Student: A phenylalanine sits on an exposed strand of the archaeal transcription elongation factor Spt5, in the middle of the site this 74-residue minibinder covers.

The target sequence is: MIVTARTTRGRESTAIDAIKTETKNKDLGINAAFHPSDLRGYVFIEGSESDLQELRSAVRQINGYIDEEVEIEEIEKYLDEEEEDIRLEEDDKVDVIGGPFKGEEAKITRVDDTNREVTIELLDAAVPIPTTVDVDTVRKKA

The starting binder is: GYIREVDGEIVIDVDASYVFERGNLRVVVERVNDKMVFIEASFRGRPLFKSGINVKPELFLRILGKRILRYWNQ

Here is the predicted structure of the unmutated complex.
Amino acid sequence: MIVTARTTRGRESTAIDAIKTETKNKDLGINAAFHPSDLRGYVFIEGSESDLQELRSAVRQINGYIDEEVEIEEIEKYLDEEEEDIRLEEDDKVDVIGGPFKGEEAKITRVDDTNREVTIELLDAAVPIPTTVDVDTVRKKA
Amino acid sequence: GYIREVDGEIVIDVDASYVFERGNLRVVVERVNDKMVFIEASFRGRPLFKSGINVKPELFLRILGKRILRYWNQ
Repeated sequence: MIVTARTTRGRESTAIDAIKTETKNKDLGINAAFHPSDLRGYVFIEGSESDLQELRSAVRQINGYIDEEVEIEEIEKYLDEEEEDIRLEEDDKVDVIGGPFKGEEAKITRVDDTNREVTIELLDAAVPIPTTVDVDTVRKKA
Repeated sequence: GYIREVDGEIVIDVDASYVFERGNLRVVVERVNDKMVFIEASFRGRPLFKSGINVKPELFLRILGKRILRYWNQ
């Protein structure tokens, strides 16, 4: 069965590492643990119900499981929708789609994958002022 | 270890530990034990996913392969 585990936002990679360690140490029948980089606060885990409950007890980074099982097709659909976020790179032109600069055009000067942030400079500013925003605040121009 | 595209699907060698690079795509495969492998992928230094999977979980390998395929020629 596939379940969604809750984690603290920003601790998903740490949770995967802890699952790796506990699965190895206890020889658990965990078939998969998967975190797409854009899904904050959640990890998908496949295993038997008994192994999943043992894992939950052993891994402090797991805050709990969502009650409803996940179908593999739902995971595939979710991944199909996230494609655009990973295409952001330095020198990309973007539209600002949120925050106080909504509607402005900007250029990406830095990508911070750890925090899912980009640093931008507005194209129309007389003095380029770097501003750091979430990746969800910008959209790459066509 | 190797990663290949075969007939529109990505085939990942899970029997070894290695780092694979193709263009802007980087994939790290670490065999944890005889049952589990860890696979981590990034594109232009940006994380795509991190997973631990059973060495024979065809369904999850297909999901990981689809995500890699989107960046295979970029």

How do they fit together?

Tutor: The structures and binding effects we discuss all come from computation, so none is an experimental result. That phenylalanine is target F34. Binder strand 6 pairs with the target backbone from N31 to S37, and the binder's helix covers target F34, I72 and I75. Binder strands 4 and 5 meet the target helix carrying K20. We compare each variant with the reference, meaning the best design so far.

Student: Take F38W with R70K. Binder F38, on strand 5, rests on target I16 and K20, while R70, in the helix, hydrogen-bonds to the backbone of target L79.

Tutor: Predicted binding is about the same, so the start remains the reference. The tryptophan keeps both contacts, and the lysine forms salt bridges with target D80 and E83. Each edit preserves the general chemistry of its position.

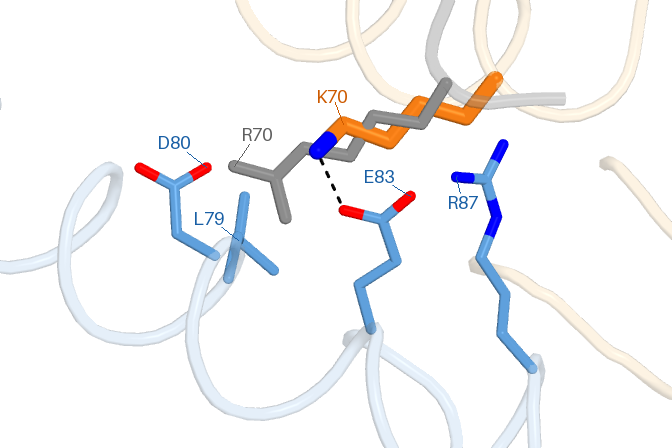
Binder edit R70K near target L79, D80 and E83, with the old side chain gray, the new one orange and target residues blue. Dashes in these pictures mark polar contacts in a single prediction; the text goes by what most predictions agree on, which may be fewer bonds.

Student: What about R46W with P47Y, on strand 6? The arginine pairs with target D113, and the proline's backbone bonds to target S37.

Tutor: That is a predicted loss. Neither new side chain can be placed reliably, so the contacts offer no explanation.

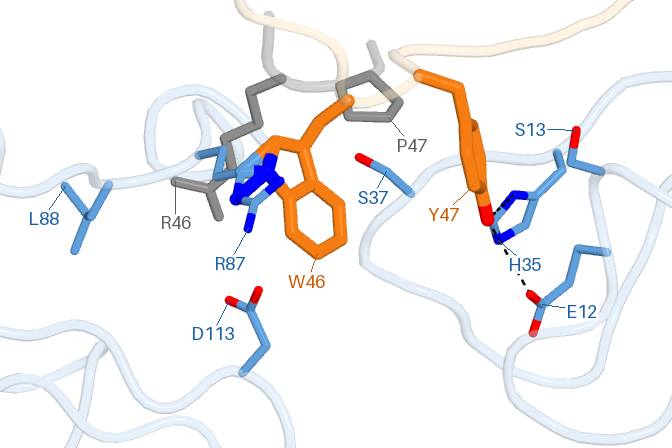
R46W and P47Y near target S13, S37 and D113.

Student: And G52V? This strand 6 glycine makes only a backbone hydrogen bond with target A33.

Tutor: It gives a large predicted gain and becomes the reference. Valine keeps that bond and reaches target K20, while binder strand 4 adds contacts with target T23 and K24. It probably fills a gap, and valine also favors a strand conformation more than glycine does.

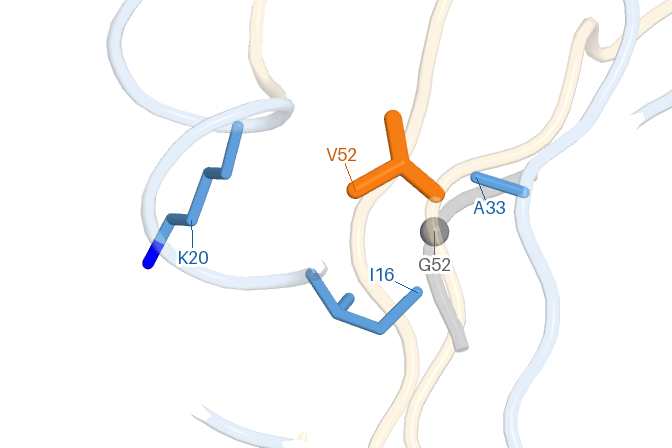
G52V beside target I16, K20 and A33.

Student: In the binder's helix, I63 touches target I72 and E76. What does I63V do?

Tutor: It is predicted to impair binding greatly. Valine still touches both, plus target F34, so its own contacts don't explain this. Binder strand 4 loses several contacts, which may mean the shorter side chain shifts the whole fit.

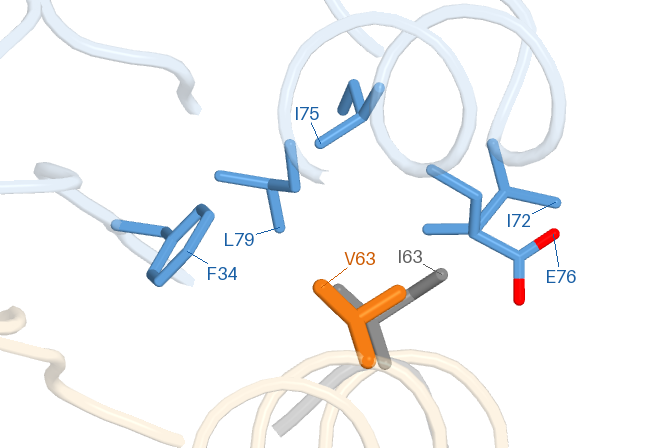
I63V among target F34, I72, I75 and E76.

Student: How about V6K with P47E? Binder V6, on strand 1, has no lasting target contact, and P47 has its backbone bond to target S37.

Tutor: The prediction hardly moves, and neither edit is kept. The lysine also stays clear of the target, while the glutamate retains the backbone bond and adds a hydrogen bond to target S13.

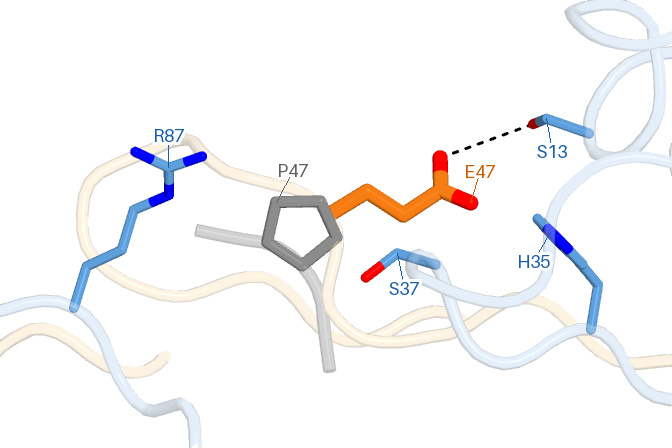
P47E near target S13, H35 and S37.

Student: Consider R70Y with Y71R, at the helix's end. In this reference, the arginine pairs with target D80 and the tyrosine has no steady partner.

Tutor: The swap brings a predicted loss. The new arginine pairs with target E83, but the new tyrosine finds no partner, and binder R62 and K66 lose their salt bridges to target E76. Where the positive charge sits may matter.

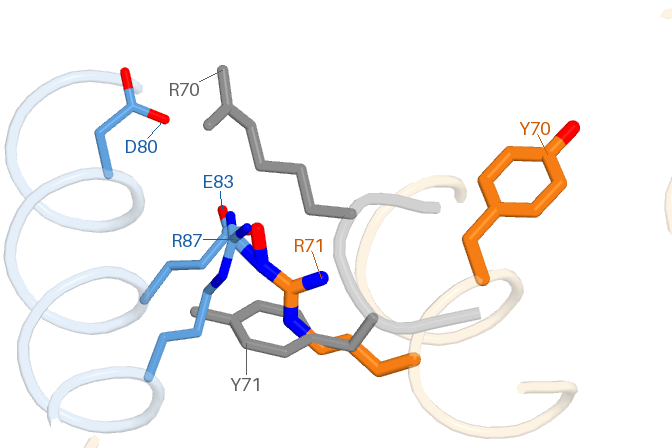
R70Y and Y71R near target D80, E83 and R87.

Student: What of N54I with R70M? Binder N54, on strand 6, bonds to target N31 through both backbone and side chain, and R70 pairs with target D80.

Tutor: A large predicted loss follows. Isoleucine keeps the backbone bond and reaches target T23 and I30, but cannot make the side-chain bond. Methionine only grazes target L79. Either lost polar contact could contribute.

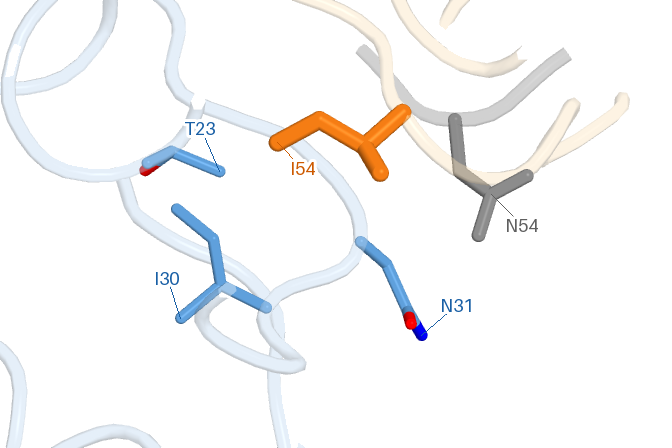
N54I beside target T23, I30 and N31.

Student: Then R46H with V52T? Binder R46 now lies against target E89, V111 and D113 and bonds to the L88 backbone. Binder V52 touches target K20.

Tutor: Together they are predicted to impair binding sharply. Histidine touches only target I86. Threonine keeps valine's contacts but puts a hydroxyl in place of a methyl. Lost reach, added polarity or both could be responsible.

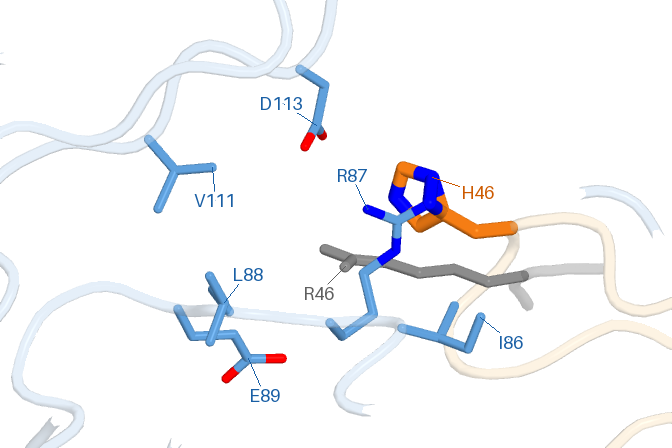
R46H near target I86, L88, E89, V111 and D113.

Student: What if N54H alone replaces the asparagine bonded to target N31?

Tutor: Predicted binding holds level, and the reference stays. Histidine keeps the backbone bond and the packing on target N31, so the side-chain hydrogen bond appears dispensable.

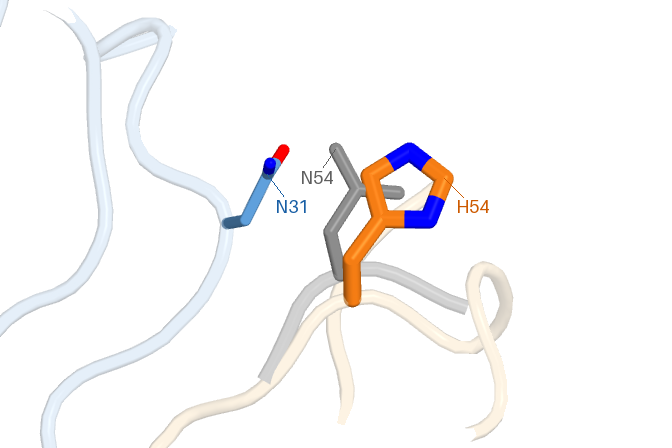
N54H beside target N31.

Student: Now R44N with L59D. The loop arginine forms a salt bridge with target E89, and the helix leucine leans on target I72.

Tutor: This is a predicted gain, and both edits enter the reference. The asparagine has no steady contact, the aspartate still touches target I72, and binder K66 gains a salt bridge to target D80. Those contacts don't clearly explain the gain or show which edit supplies it.

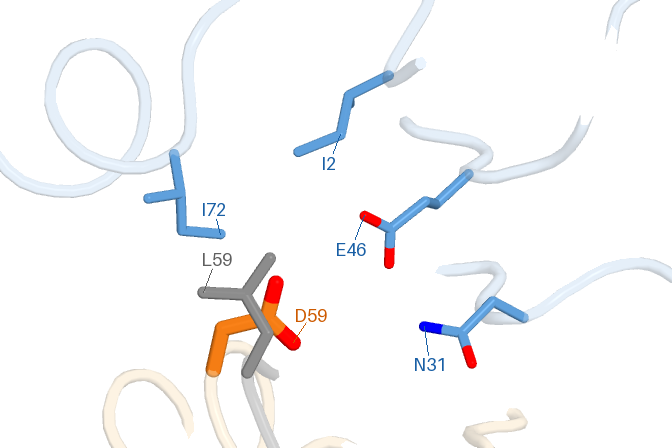
L59D near target I2, N31, E46 and I72.

Student: Binder F60, in the helix, sits among target I2, A32, F34, E46, I72 and I75. How does F60I fare?

Tutor: The predicted loss is large. Isoleucine keeps the other contacts but no longer reaches target I72 or I75. The aromatic ring seems needed to span the pocket between the target's sheet and helix.

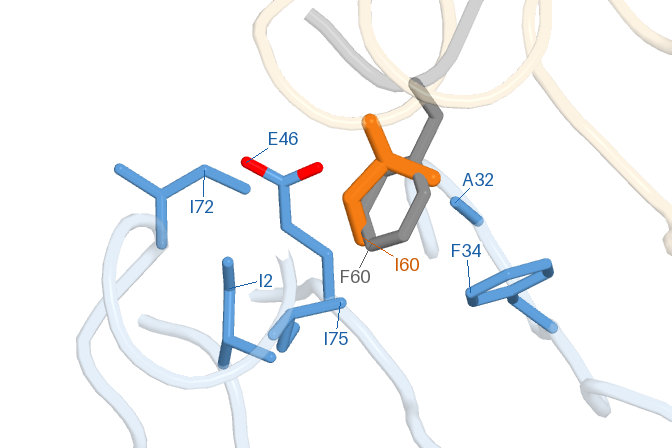
F60I among target I2, A32, F34, E46, I72 and I75.

Student: Suppose P47E comes with K50S. The proline's backbone bonds to target S37. The lysine, on strand 6, bonds to target S13, lies along I16 and pairs with D17.

Tutor: That variant is predicted to impair binding severely. Serine keeps target I16 and a backbone bond to H35, but loses S13 and D17, although the glutamate reaches S13. Since P47E is tolerated in an earlier variant, losing the long, positive lysine is the likelier cause.

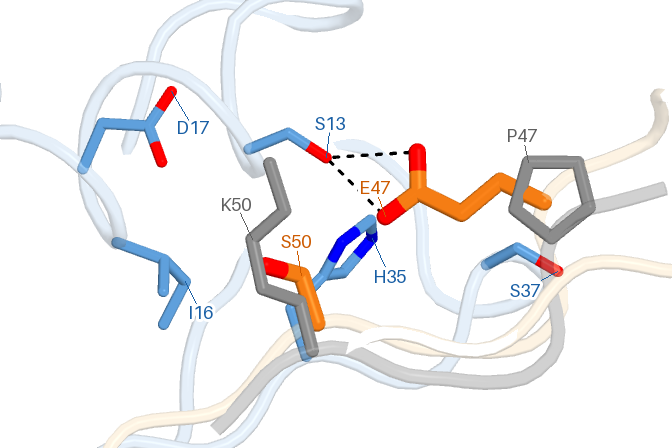
K50S and P47E near target S13, I16, D17 and S37.

Student: And F38E with S51F? Binder F38 touches target K20, and S51, on strand 6, touches target F34.

Tutor: They produce a large predicted loss. Glutamate pairs with target K20 but sits near the like charge of D17, while phenylalanine presses on target A32, A33 and F34. Repulsion and crowding are both plausible.

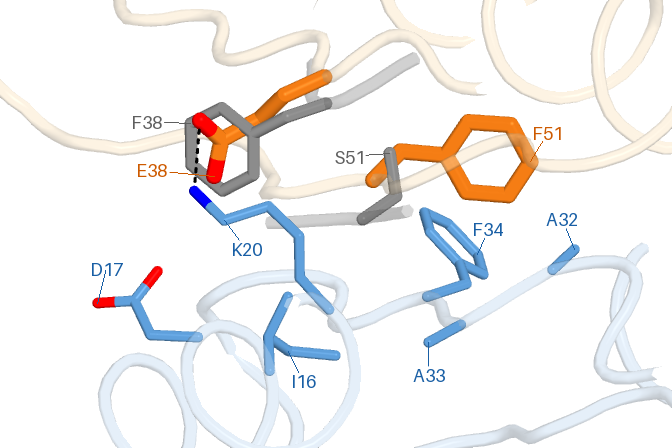
F38E and S51F near target D17, K20, A32 and F34.

Student: What about A16S with K50R? The loop alanine has no regular target contact, and the lysine engages target S13, I16 and D17.

Tutor: There is no clear predicted change, so neither is kept. The serine stays off the interface. Arginine preserves the salt bridge to target D17 and packs against S13 and I16, suggesting that either long, positive side chain serves.

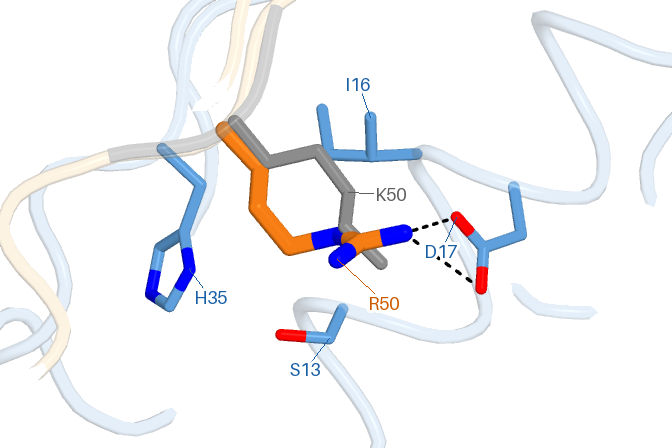
K50R beside target S13, I16, D17 and H35.

Student: How do F38Y and I53V do? The phenylalanine meets target K20, and the isoleucine, on strand 6, meets target A32.

Tutor: Predicted binding is much the same, and the reference stands. Each new side chain keeps its predecessor's partner, as one might expect from conservative edits.

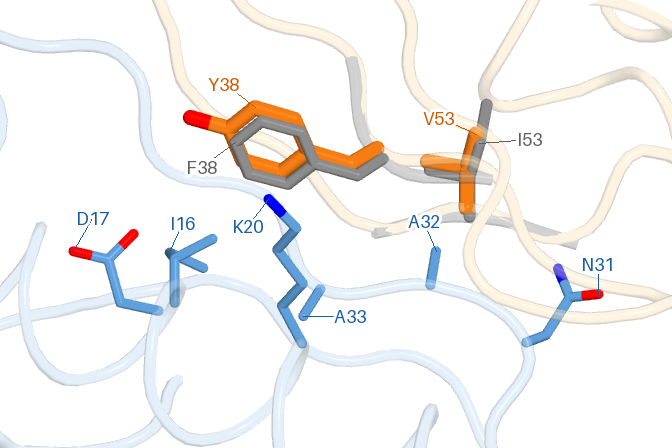
F38Y and I53V near target K20 and A32.

Student: Take V52W with N54D, where the valine touches target K20 and the asparagine bonds to target N31.

Tutor: The pair is predicted to impair binding greatly. Tryptophan spreads onto target T23 and I30, and binder E30 loses its salt bridges to target K20 and K24. The bulky ring may displace strand 4, but the aspartate adds a charge and loses the side-chain bond, so the cause is uncertain.

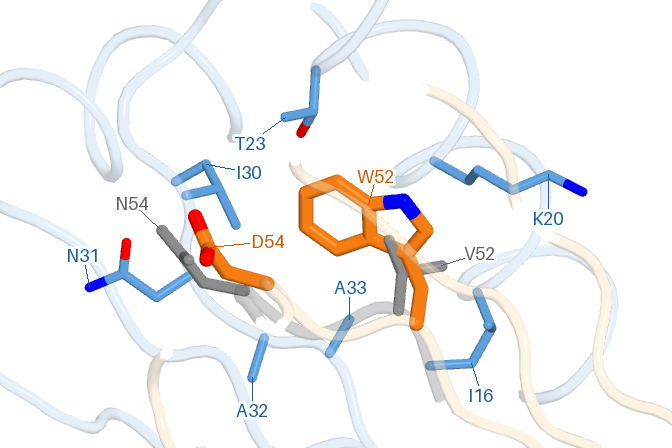
V52W and N54D near target K20, T23, I30 and N31.

Student: What happens with S51W and K66N? The serine touches target F34, and the helix lysine pairs with target E76 and D80.

Tutor: The result is a large predicted loss. Tryptophan still meets target F34, while asparagine merely brushes E76. Both variants with a big ring at binder position 51 fare badly, which suggests limited room, though the lost salt bridges could also count here.

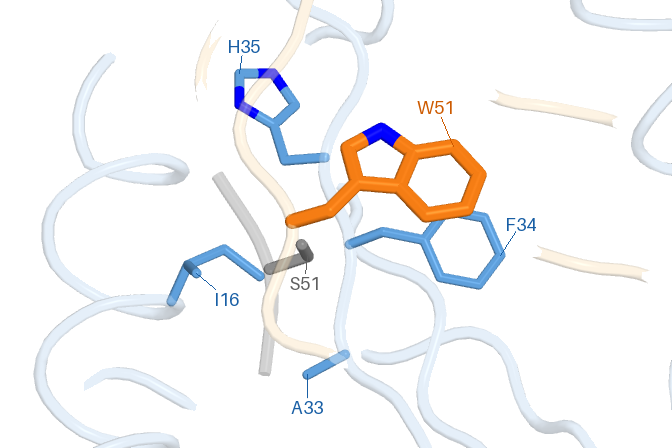
S51W near target A33, F34 and H35.

Student: How does N54H behave in the present reference, where the asparagine still bonds to target N31?

Tutor: Again predicted binding is essentially unchanged, and the edit is not carried forward. Histidine retains the backbone pairing and packing with target N31, which seem sufficient.

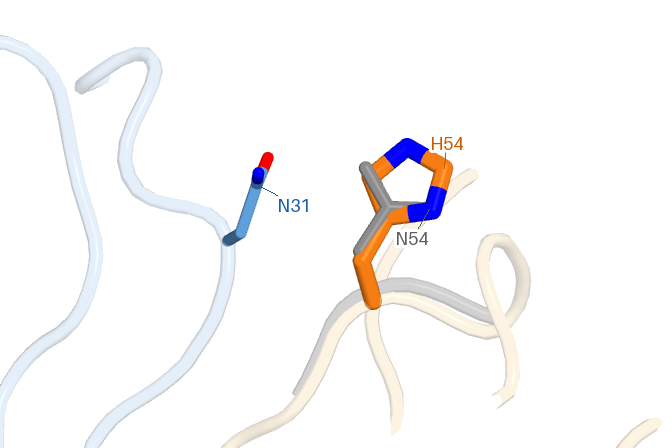
N54H next to target N31.

Student: And P57N with R67I? The loop proline only skims target N31, and the helix arginine pairs with target E82 and E83.

Tutor: They are predicted to improve binding, and both are kept. Asparagine hydrogen-bonds to target E46 and the N31 backbone, while isoleucine trades the salt bridges for packing against target F34 and L79. Either the new bonds or the wider nonpolar patch could supply the gain.

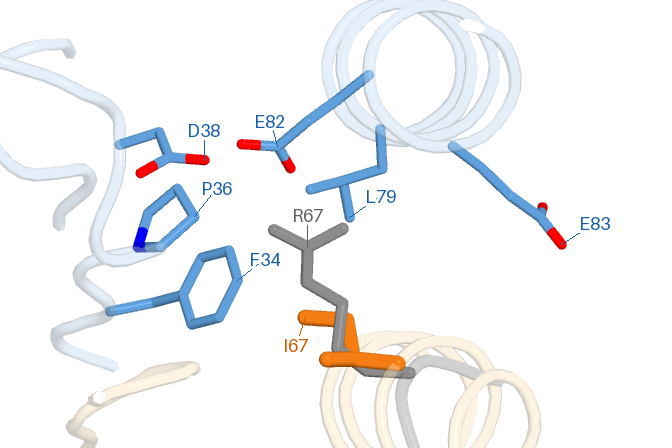
R67I near target F34, L79, E82 and E83.

Student: Which design comes out best overall?

Tutor: The one carrying R44N, G52V, P57N, L59D and R67I. It shows a large predicted gain over the start, and its interface is modelled with confidence.

Its sequence is: GYIREVDGEIVIDVDASYVFERGNLRVVVERVNDKMVFIEASFNGRPLFKSVINVKNEDFLRILGKIILRYWNQ

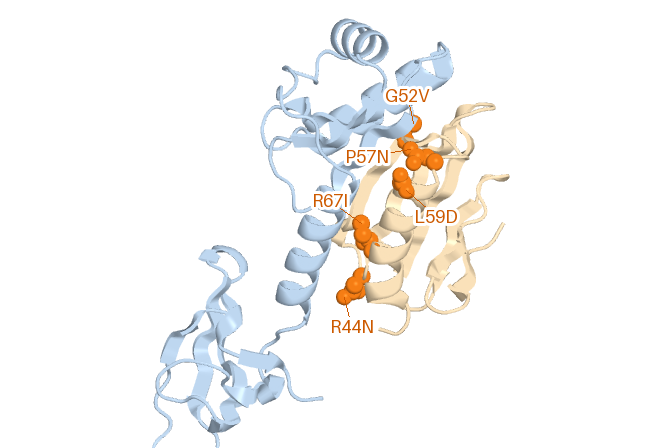
The final complex, with the target pale blue, the binder pale orange and side chains that differ from the start as orange spheres.

Student: So what does this target want from a binder?

Tutor: The predictions favor a strand paired with target N31 to S37. On it, binder position 50 suits lysine or arginine facing target D17, and position 52 suits valine against target K20. Position 51 is probably best kept small, and position 54 accepts asparagine or histidine.

In the binder's helix, they favor phenylalanine at 60 and isoleucine at 63, covering the nonpolar patch around target F34, I72 and I75. Binder I67 with N57 is favored as a pair, as is N44 with D59. Positive side chains at binder positions 62, 66 and 70 appear to suit the target's acidic helix, and position 38 tolerates different aromatic rings against target K20.

The clearest thing to avoid is shrinking binder F60 or I63. With less certainty, because those edits come in pairs, the predictions also disfavor serine at 50, a large ring at 51 or 52, threonine at 52, and a negative charge beside target D17.